Scientist: The target is replication restart protein PriB: MVTTNRLVLSGTVCKTPVRKVSPSGIPHCQFVLEHRSTQQEAGFSRQTWCRMPIVVSGQQSQALTHSITVGSQLTVEGFISCHQGRNGLNKLVLHAEQIEFIDSGD

The starting nanobody is: EVQLLESGGGEVQPGGSLRLSCAASGFTFSRNSMSWYRQAPGKQREWVSYIDIVGTTQYAESVKGRFTISRDNAKNTLYLQMSSLRAEDTAVYYCAKGPFLSRRPGDESRVSVWGQGTLVTVKP

Structure prediction before any mutation:
């Protein structure tokens, strides 16, 4: 049975990407996407923001991630999962499957 | 506006070669994966080849060893070198703009802009 797990989020990279290798030998590039927008909710405008941890996993993707720096404006699509931290607090991570740079058209 | 303009199509004998070009404008070419697709008469459009922003390539099984995709980021141009052409390669070939990164390089739903196409005819 397939269940939907999809998130699409646009934002600006606000922390320098960090590269790590998991215990299984899989390389990862981790960065944080800061999103800010105004959304309509229940007939009212709501200002929203979040900082979403992003991970790009896999050997073949790592070379691509060198183009991502603080200030990069991106749309990221993928699936989300919670990861338990050292202090027992969960953090939500967006696992990237597609990334686009947001072009200004100039 | 984003534009993709293919050229280099034509008639060729079986076993011959052609080089297709796709001139890109209106976006940051070096930040986008690029693909070639083709559509034979009466058939659905099919993926042919893909190249990512660092030059890593993938090919449909039917063209492996015969076609070579390449890109020149300084000239904003995508290429497809076709050799050992066969009658079944007859199609309109399309240049396609994809995302910066994708785990599914043959997924047509991820194409954001299509070219007009260039016709390749391999005479029987």
């Amino acid at each position: 049975m397939v269940t939907t797990n999809r998130l699409v989020l646009s934002g600006t990279v606000c922390k320098t990407p960090v590269r790590k290798v998991s215990p299984s030998g899989i390389p990862h590039c981790q960065f944080v996407l800061e999103h800010r927008s105004t959304q309509q909710e229940a007939g009212f405008s709501r200002q929203t923001w979040c900082r979403m941890p992003i991970v790009v996993s896999g050997q073949q993707s790592q070379a691509l991630t060198h183009s991502i720096t603080v200030g990069s404006q991106l749309t990221v699509e993928g699936f989300i999962s919670c990861h338990q931290g050292r202090n027992g607090l969960n953090k939500l991570v967006l696992h990237a499957e597609q990334i686009e740079f947001i072009d200004s058209g100039d | 506006e984003v534009q993709l303009l293919e050229s280099g199509g034509g008639e060729v004998q079986p076993g011959g070669s052609l080089r297709l070009s796709c001139a890109a404008s209106g976006f940051t070419f070096s930040r986008n994966s690029m693909s070639w697709y083709r559509q034979a008469p009466g058939k659905q459009r099919e993926w042919v080849s893909y190249i990512d922003i660092v030059g890593t390539t993938q090919y449909a099984e039917s063209v492996k060893g015969r076609f070579t995709i390449s890109r020149d980021n300084a000239k904003n141009t995508l290429y497809l070198q076709m050799s050992s052409l066969r009658a079944e390669d007859t199609a309109v070939y399309y240049c396609a703009k994809g995302p910066f990164l994708s785990r599914r390089p043959g997924d047509e739903s991820r194409v954001s802009v299509w070219g007009q196409g260039t016709l390749v005819t391999v005479k029987p």

The structures and binding effects, however plausible, are computed rather than measured.

Numbering each chain sequentially, what does the binder swap L101→F in CDR3 do?

Colleague: It is favored by the calculation. Leucine rests against target L64 and I99, with a backbone hydrogen bond to I99. Phenylalanine keeps all that and also reaches target V56, S61, E97 and Q98, probably filling the space between helix and strands more fully. This mutant becomes the working design.

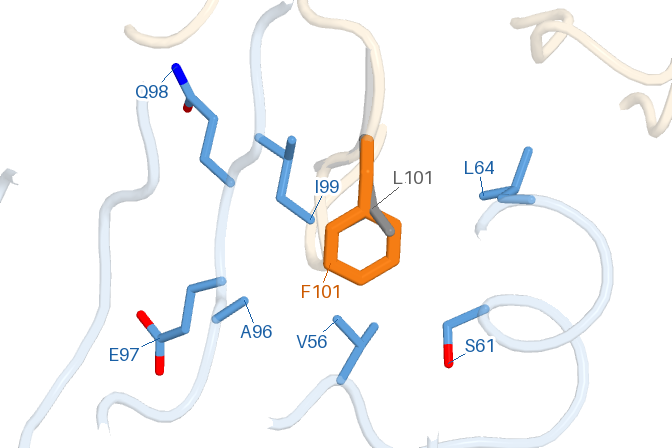
L101→F, with the old side chain gray, the new one orange, and target residues including V56, L64 and I99 blue. The close-ups each come from a single predicted structure, whose polar contacts are dashed; the text counts only contacts that most of the models share.

Scientist: What about R110→K, further along CDR3?

Colleague: It is predicted to be tolerated, without gain, so arginine stays. Lysine preserves the salt bridge to target E77 and the hydrogen bond to Q98. It also avoids arginine's closeness to the positive target R6, to no evident benefit.

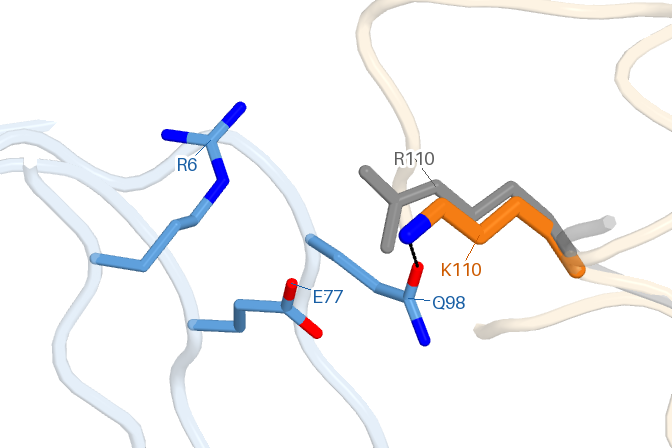
R110→K beside target R6, E77 and Q98.

Scientist: And an aromatic there, R110→Y?

Colleague: The calculation neither favors nor disfavors it, and it is set aside. Tyrosine lies against target Q98, giving up the salt bridge and hydrogen bond, while binder F101 picks up target A96. Removing a positive charge near target R6 may offset the losses.

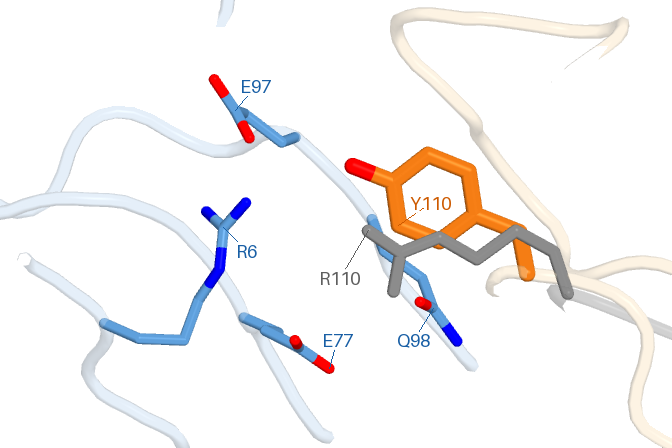
R110→Y with target R6, E77, E97 and Q98.

Scientist: How does V54→A + F100→V fare, in CDR2 and CDR3?

Colleague: That mutant is less likely to bind, by the model, and is dropped. Position 54 loses target L64 and only grazes A63. Valine at 100 keeps the backbone bond to target I99 but no longer reaches helix residues S67 and I68, and binder F101 loses target Q98. Reduced hydrophobic contact is a likely cause, though this pair cannot apportion the blame.

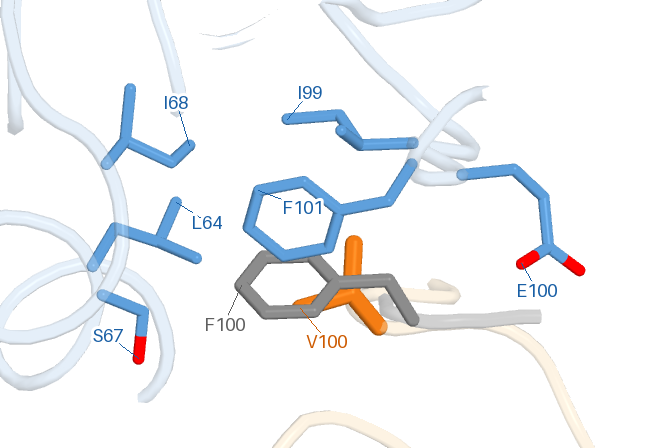
F100→V among target L64, S67, I68, I99 and F101.

Scientist: What happens with R103→H in CDR3?

Colleague: The swap is predicted to be damaging, so it is not kept. Arginine hydrogen-bonds to the backbone of target S57 and A96. Histidine loses those bonds, while still lying against target E97 and pairing with its backbone. Either the lost bonds or the rigid ring could be responsible.

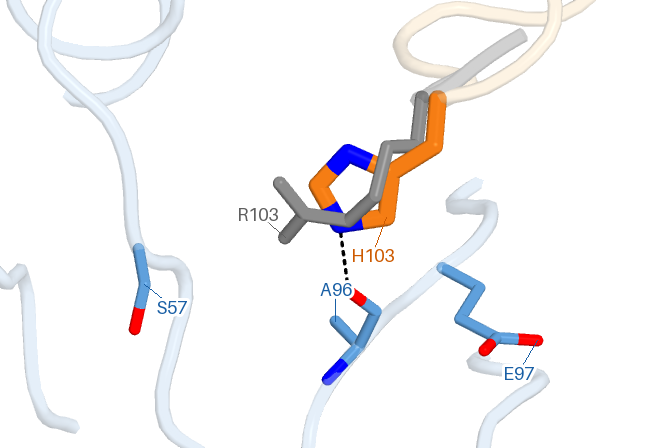
R103→H near target S57, A96 and E97.

Scientist: And its neighbor, S102→T?

Colleague: This one is predicted to be advantageous and joins the working design. Serine only brushes target E97 and Q98, and threonine adds a similarly faint touch on Q60, so the contacts explain little. Its branched side chain might steady the extended backbone that pairs with the target strand.

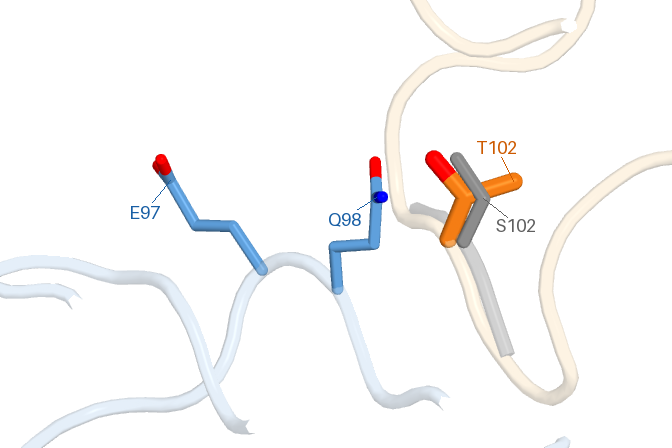
S102→T alongside target E97 and Q98.

Scientist: What does R110→T do on that background?

Colleague: By the model, binding is about as likely as before, so R110 remains. Threonine touches target Q98 without arginine's polar bonds. Binder R104 takes over the salt bridge to target E77 and the hydrogen bond to Q98, which may compensate.

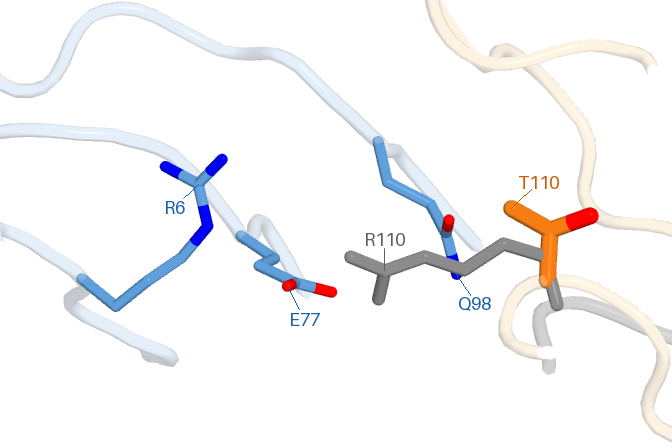
R110→T with target R6, E77 and Q98.

Scientist: How about I53→T + Q58→L, both in CDR2?

Colleague: The calculation favors the pair, and both are carried forward. Threonine only skims target L64, which isoleucine sits against, and position 58 has no lasting contact with the target before or after. Binder F101 gains target A96, but the contacts offer no clear explanation, and neither swap can take the credit alone.

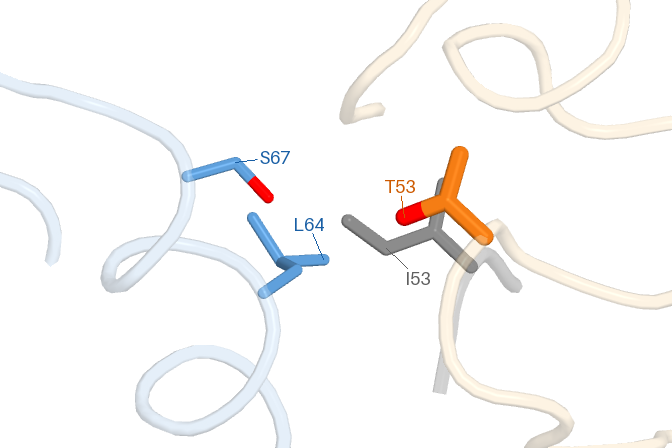
I53→T near target L64 and S67.

Scientist: What comes of R103→W?

Colleague: It is disfavored by the calculation, and arginine stays. Like histidine, tryptophan holds on to target E97 but loses the bonds to the S57 and A96 backbone. A larger ring apparently offers nothing to replace what the slender, flexible arginine provides.

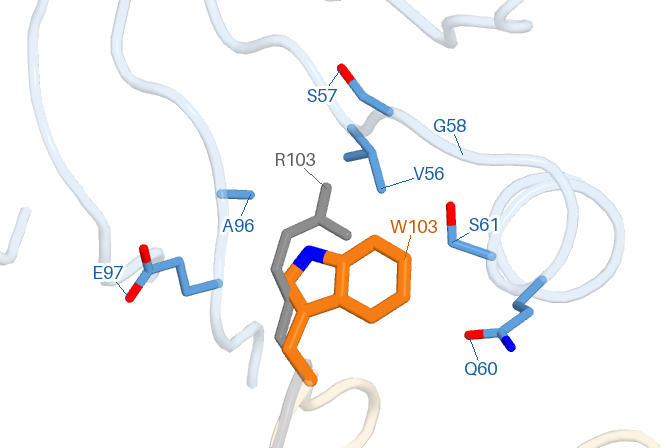
R103→W amid target residues including S57, A96 and E97.

Scientist: And F100→A by itself?

Colleague: By the model, this mutant is less likely to bind, so it is discarded. Alanine retains the backbone bond to target I99 and contact with target F101, but loses the ring's packing against L64, S67, I68 and I99. Binder V54 also loses target L64. Binder F101 trades target A96 for Q60, and binder R104 gains a salt bridge to target E97, apparently too little to make up for the missing ring.

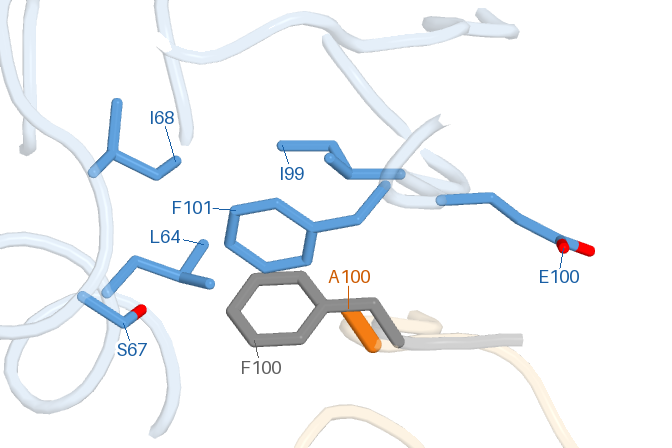
F100→A among target L64, S67, I68, I99 and F101.

Scientist: Turning to CDR1, what about R31→L?

Colleague: It is predicted to be tolerated but no better, and is not adopted. Both side chains lean on target F101, suggesting that this contact uses arginine's hydrocarbon stretch more than its charge.

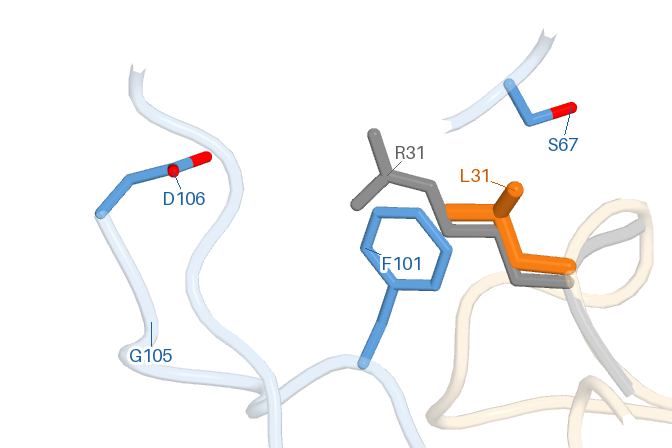
R31→L with target S67, F101, G105 and D106.

Scientist: What is the outcome for R31→Y + F101→A?

Colleague: The pair is predicted to be severely damaging and is rejected. The model cannot place the binder reliably, so there are no new contacts to describe. Alanine removes the ring lodged between the target's helix and strands, which seems the likelier cause, although position 31 changes too.

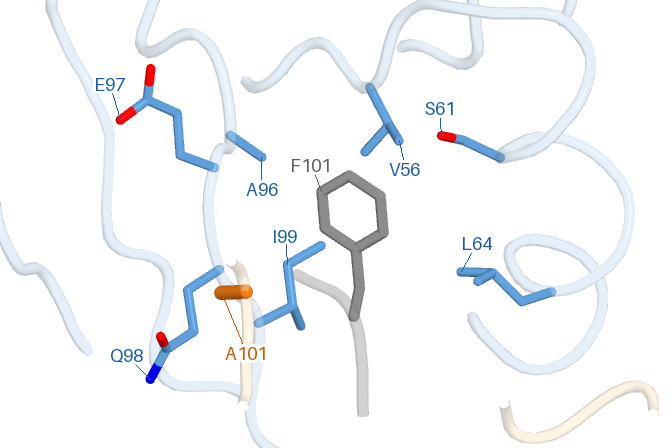
F101→A laid onto the working design's pose, with target V56, L64 and I99 among the residues drawn.

Scientist: And R31→Q alone?

Colleague: The calculation has no real preference, so R31 stays. Glutamine meets target F101 as arginine and leucine do, another sign that charge matters little here.

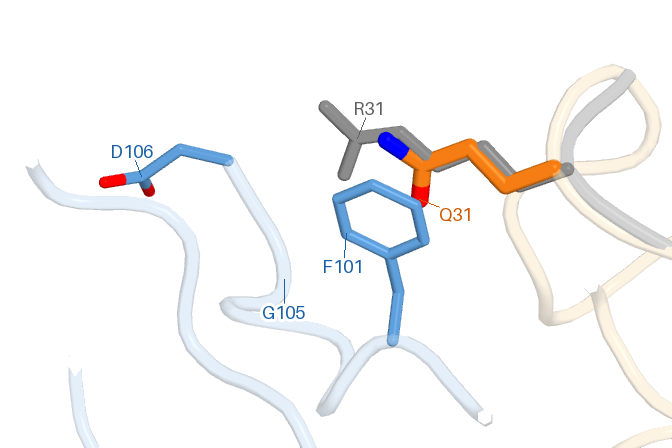
R31→Q beside target F101, G105 and D106.

Scientist: How does the binder respond to F101→N?

Colleague: It is far less likely to bind, by the model, and phenylalanine is retained. No dependable bound arrangement emerges, this time from a single swap. A small polar amide is presumably a poor substitute for a ring against hydrophobic target V56, L64 and I99.

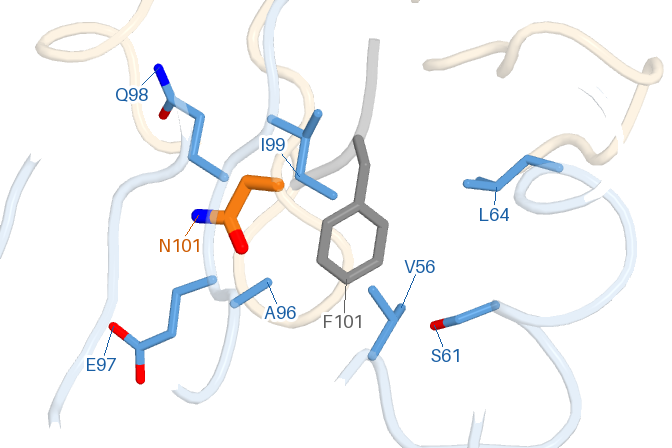
F101→N overlaid on the working design's pose, near target V56, S61, L64 and I99.

Scientist: What about the same amide two positions along, R103→N?

Colleague: That is predicted to be tolerated, leaving the working design unchanged. Asparagine keeps the target E97 contacts and loses the S57 and A96 bonds, just as histidine and tryptophan do, so that loss alone cannot explain their results. Their rings may fit poorly. Compensation is also possible, since binder R110 here leaves target R6 and E77 and bonds to the E97 backbone.

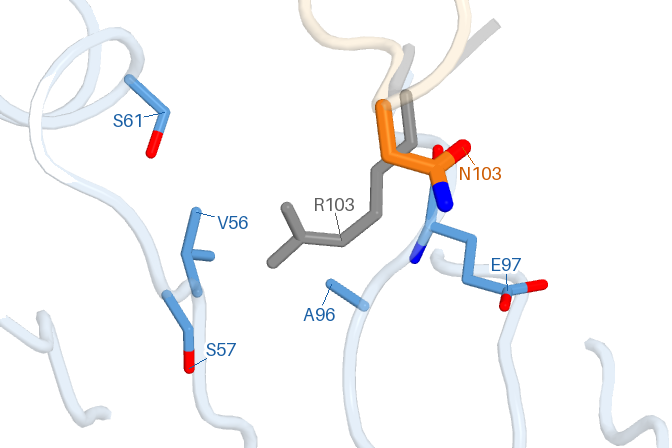
R103→N with target V56, S57, S61, A96 and E97.

Scientist: What does R31→Y + F101→Y give?

Colleague: A mutant about equally likely to bind, by the model, and it is not taken forward. Binder Y31 still meets target F101. Binder Y101 keeps the backbone bond and most of the ring's contacts, exchanging target S61 for Q60. Binder R103 loses its bond to target S57 but forms a salt bridge with E97, and binder R110 moves away from target R6. Tyrosine at 31 is acceptable here, which points toward the alanine as the trouble in R31→Y + F101→A.

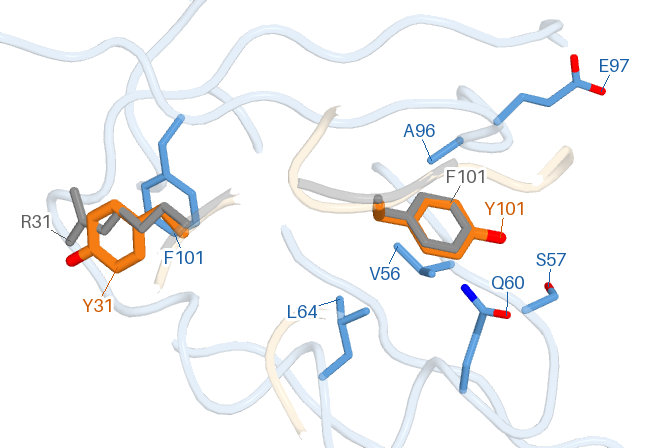
R31→Y + F101→Y with target residues including V56, Q60, L64 and F101.

Scientist: And a charge reversal, R110→E?

Colleague: It is neither favored nor disfavored by the calculation, so arginine remains. Glutamate rests on target Q98 without the hydrogen bond or the E77 salt bridge, while binder R104 pairs with target E97. With positive R6 and negative E77 both nearby, this target patch may have little net preference for charge.

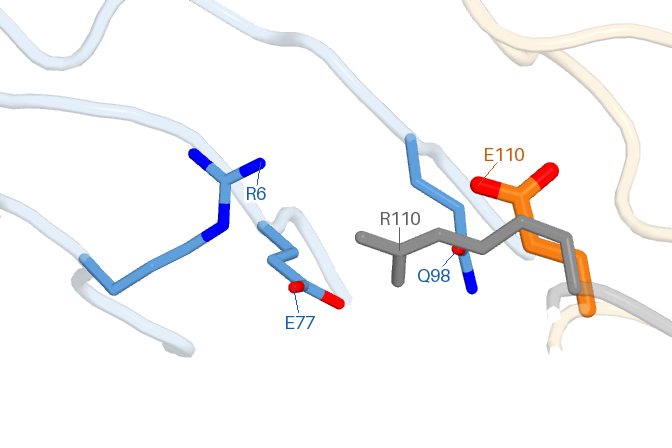
R110→E beside target R6, E77 and Q98.

Scientist: Which design ranks highest overall?

Colleague: The one carrying I53→T + Q58→L + L101→F + S102→T, which the calculation strongly favors over the start: EVQLLESGGGEVQPGGSLRLSCAASGFTFSRNSMSWYRQAPGKQREWVSYIDTVGTTLYAESVKGRFTISRDNAKNTLYLQMSSLRAEDTAVYYCAKGPFFTRRPGDESRVSVWGQGTLVTVKP

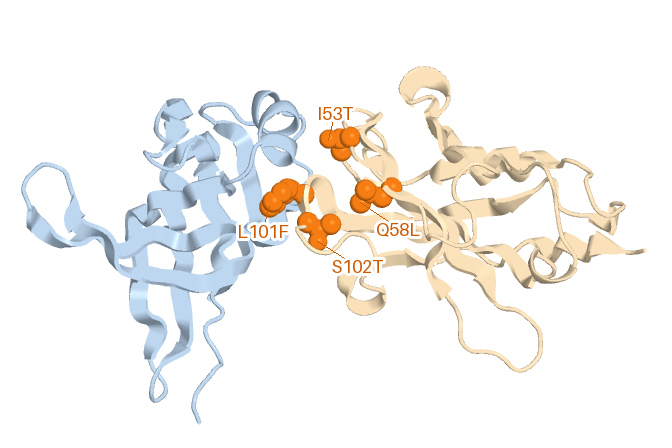
The final complex, with the target pale blue, the binder pale orange, and side chains that differ from the start as orange spheres.

Scientist: So what does PriB want from a binder?

Colleague: The predictions favor a CDR3 that pairs its backbone with the target strand at E97 and I99 and presents adjacent aromatic rings. Binder F100 spans target L64, I68, I99 and F101. Binder position 101 sits among target V56, L64 and I99, where phenylalanine is preferred to leucine and tyrosine appears acceptable.

Threonine is favored over serine at binder 102, as is T53 together with L58, though the contacts do not show why. Position 103 accepts arginine or asparagine, while 31 and 110 tolerate varied chemistry without gain. The calculations advise against histidine or tryptophan at 103, against shrinking F100, and most strongly against replacing the binder's ring at 101 with a small side chain.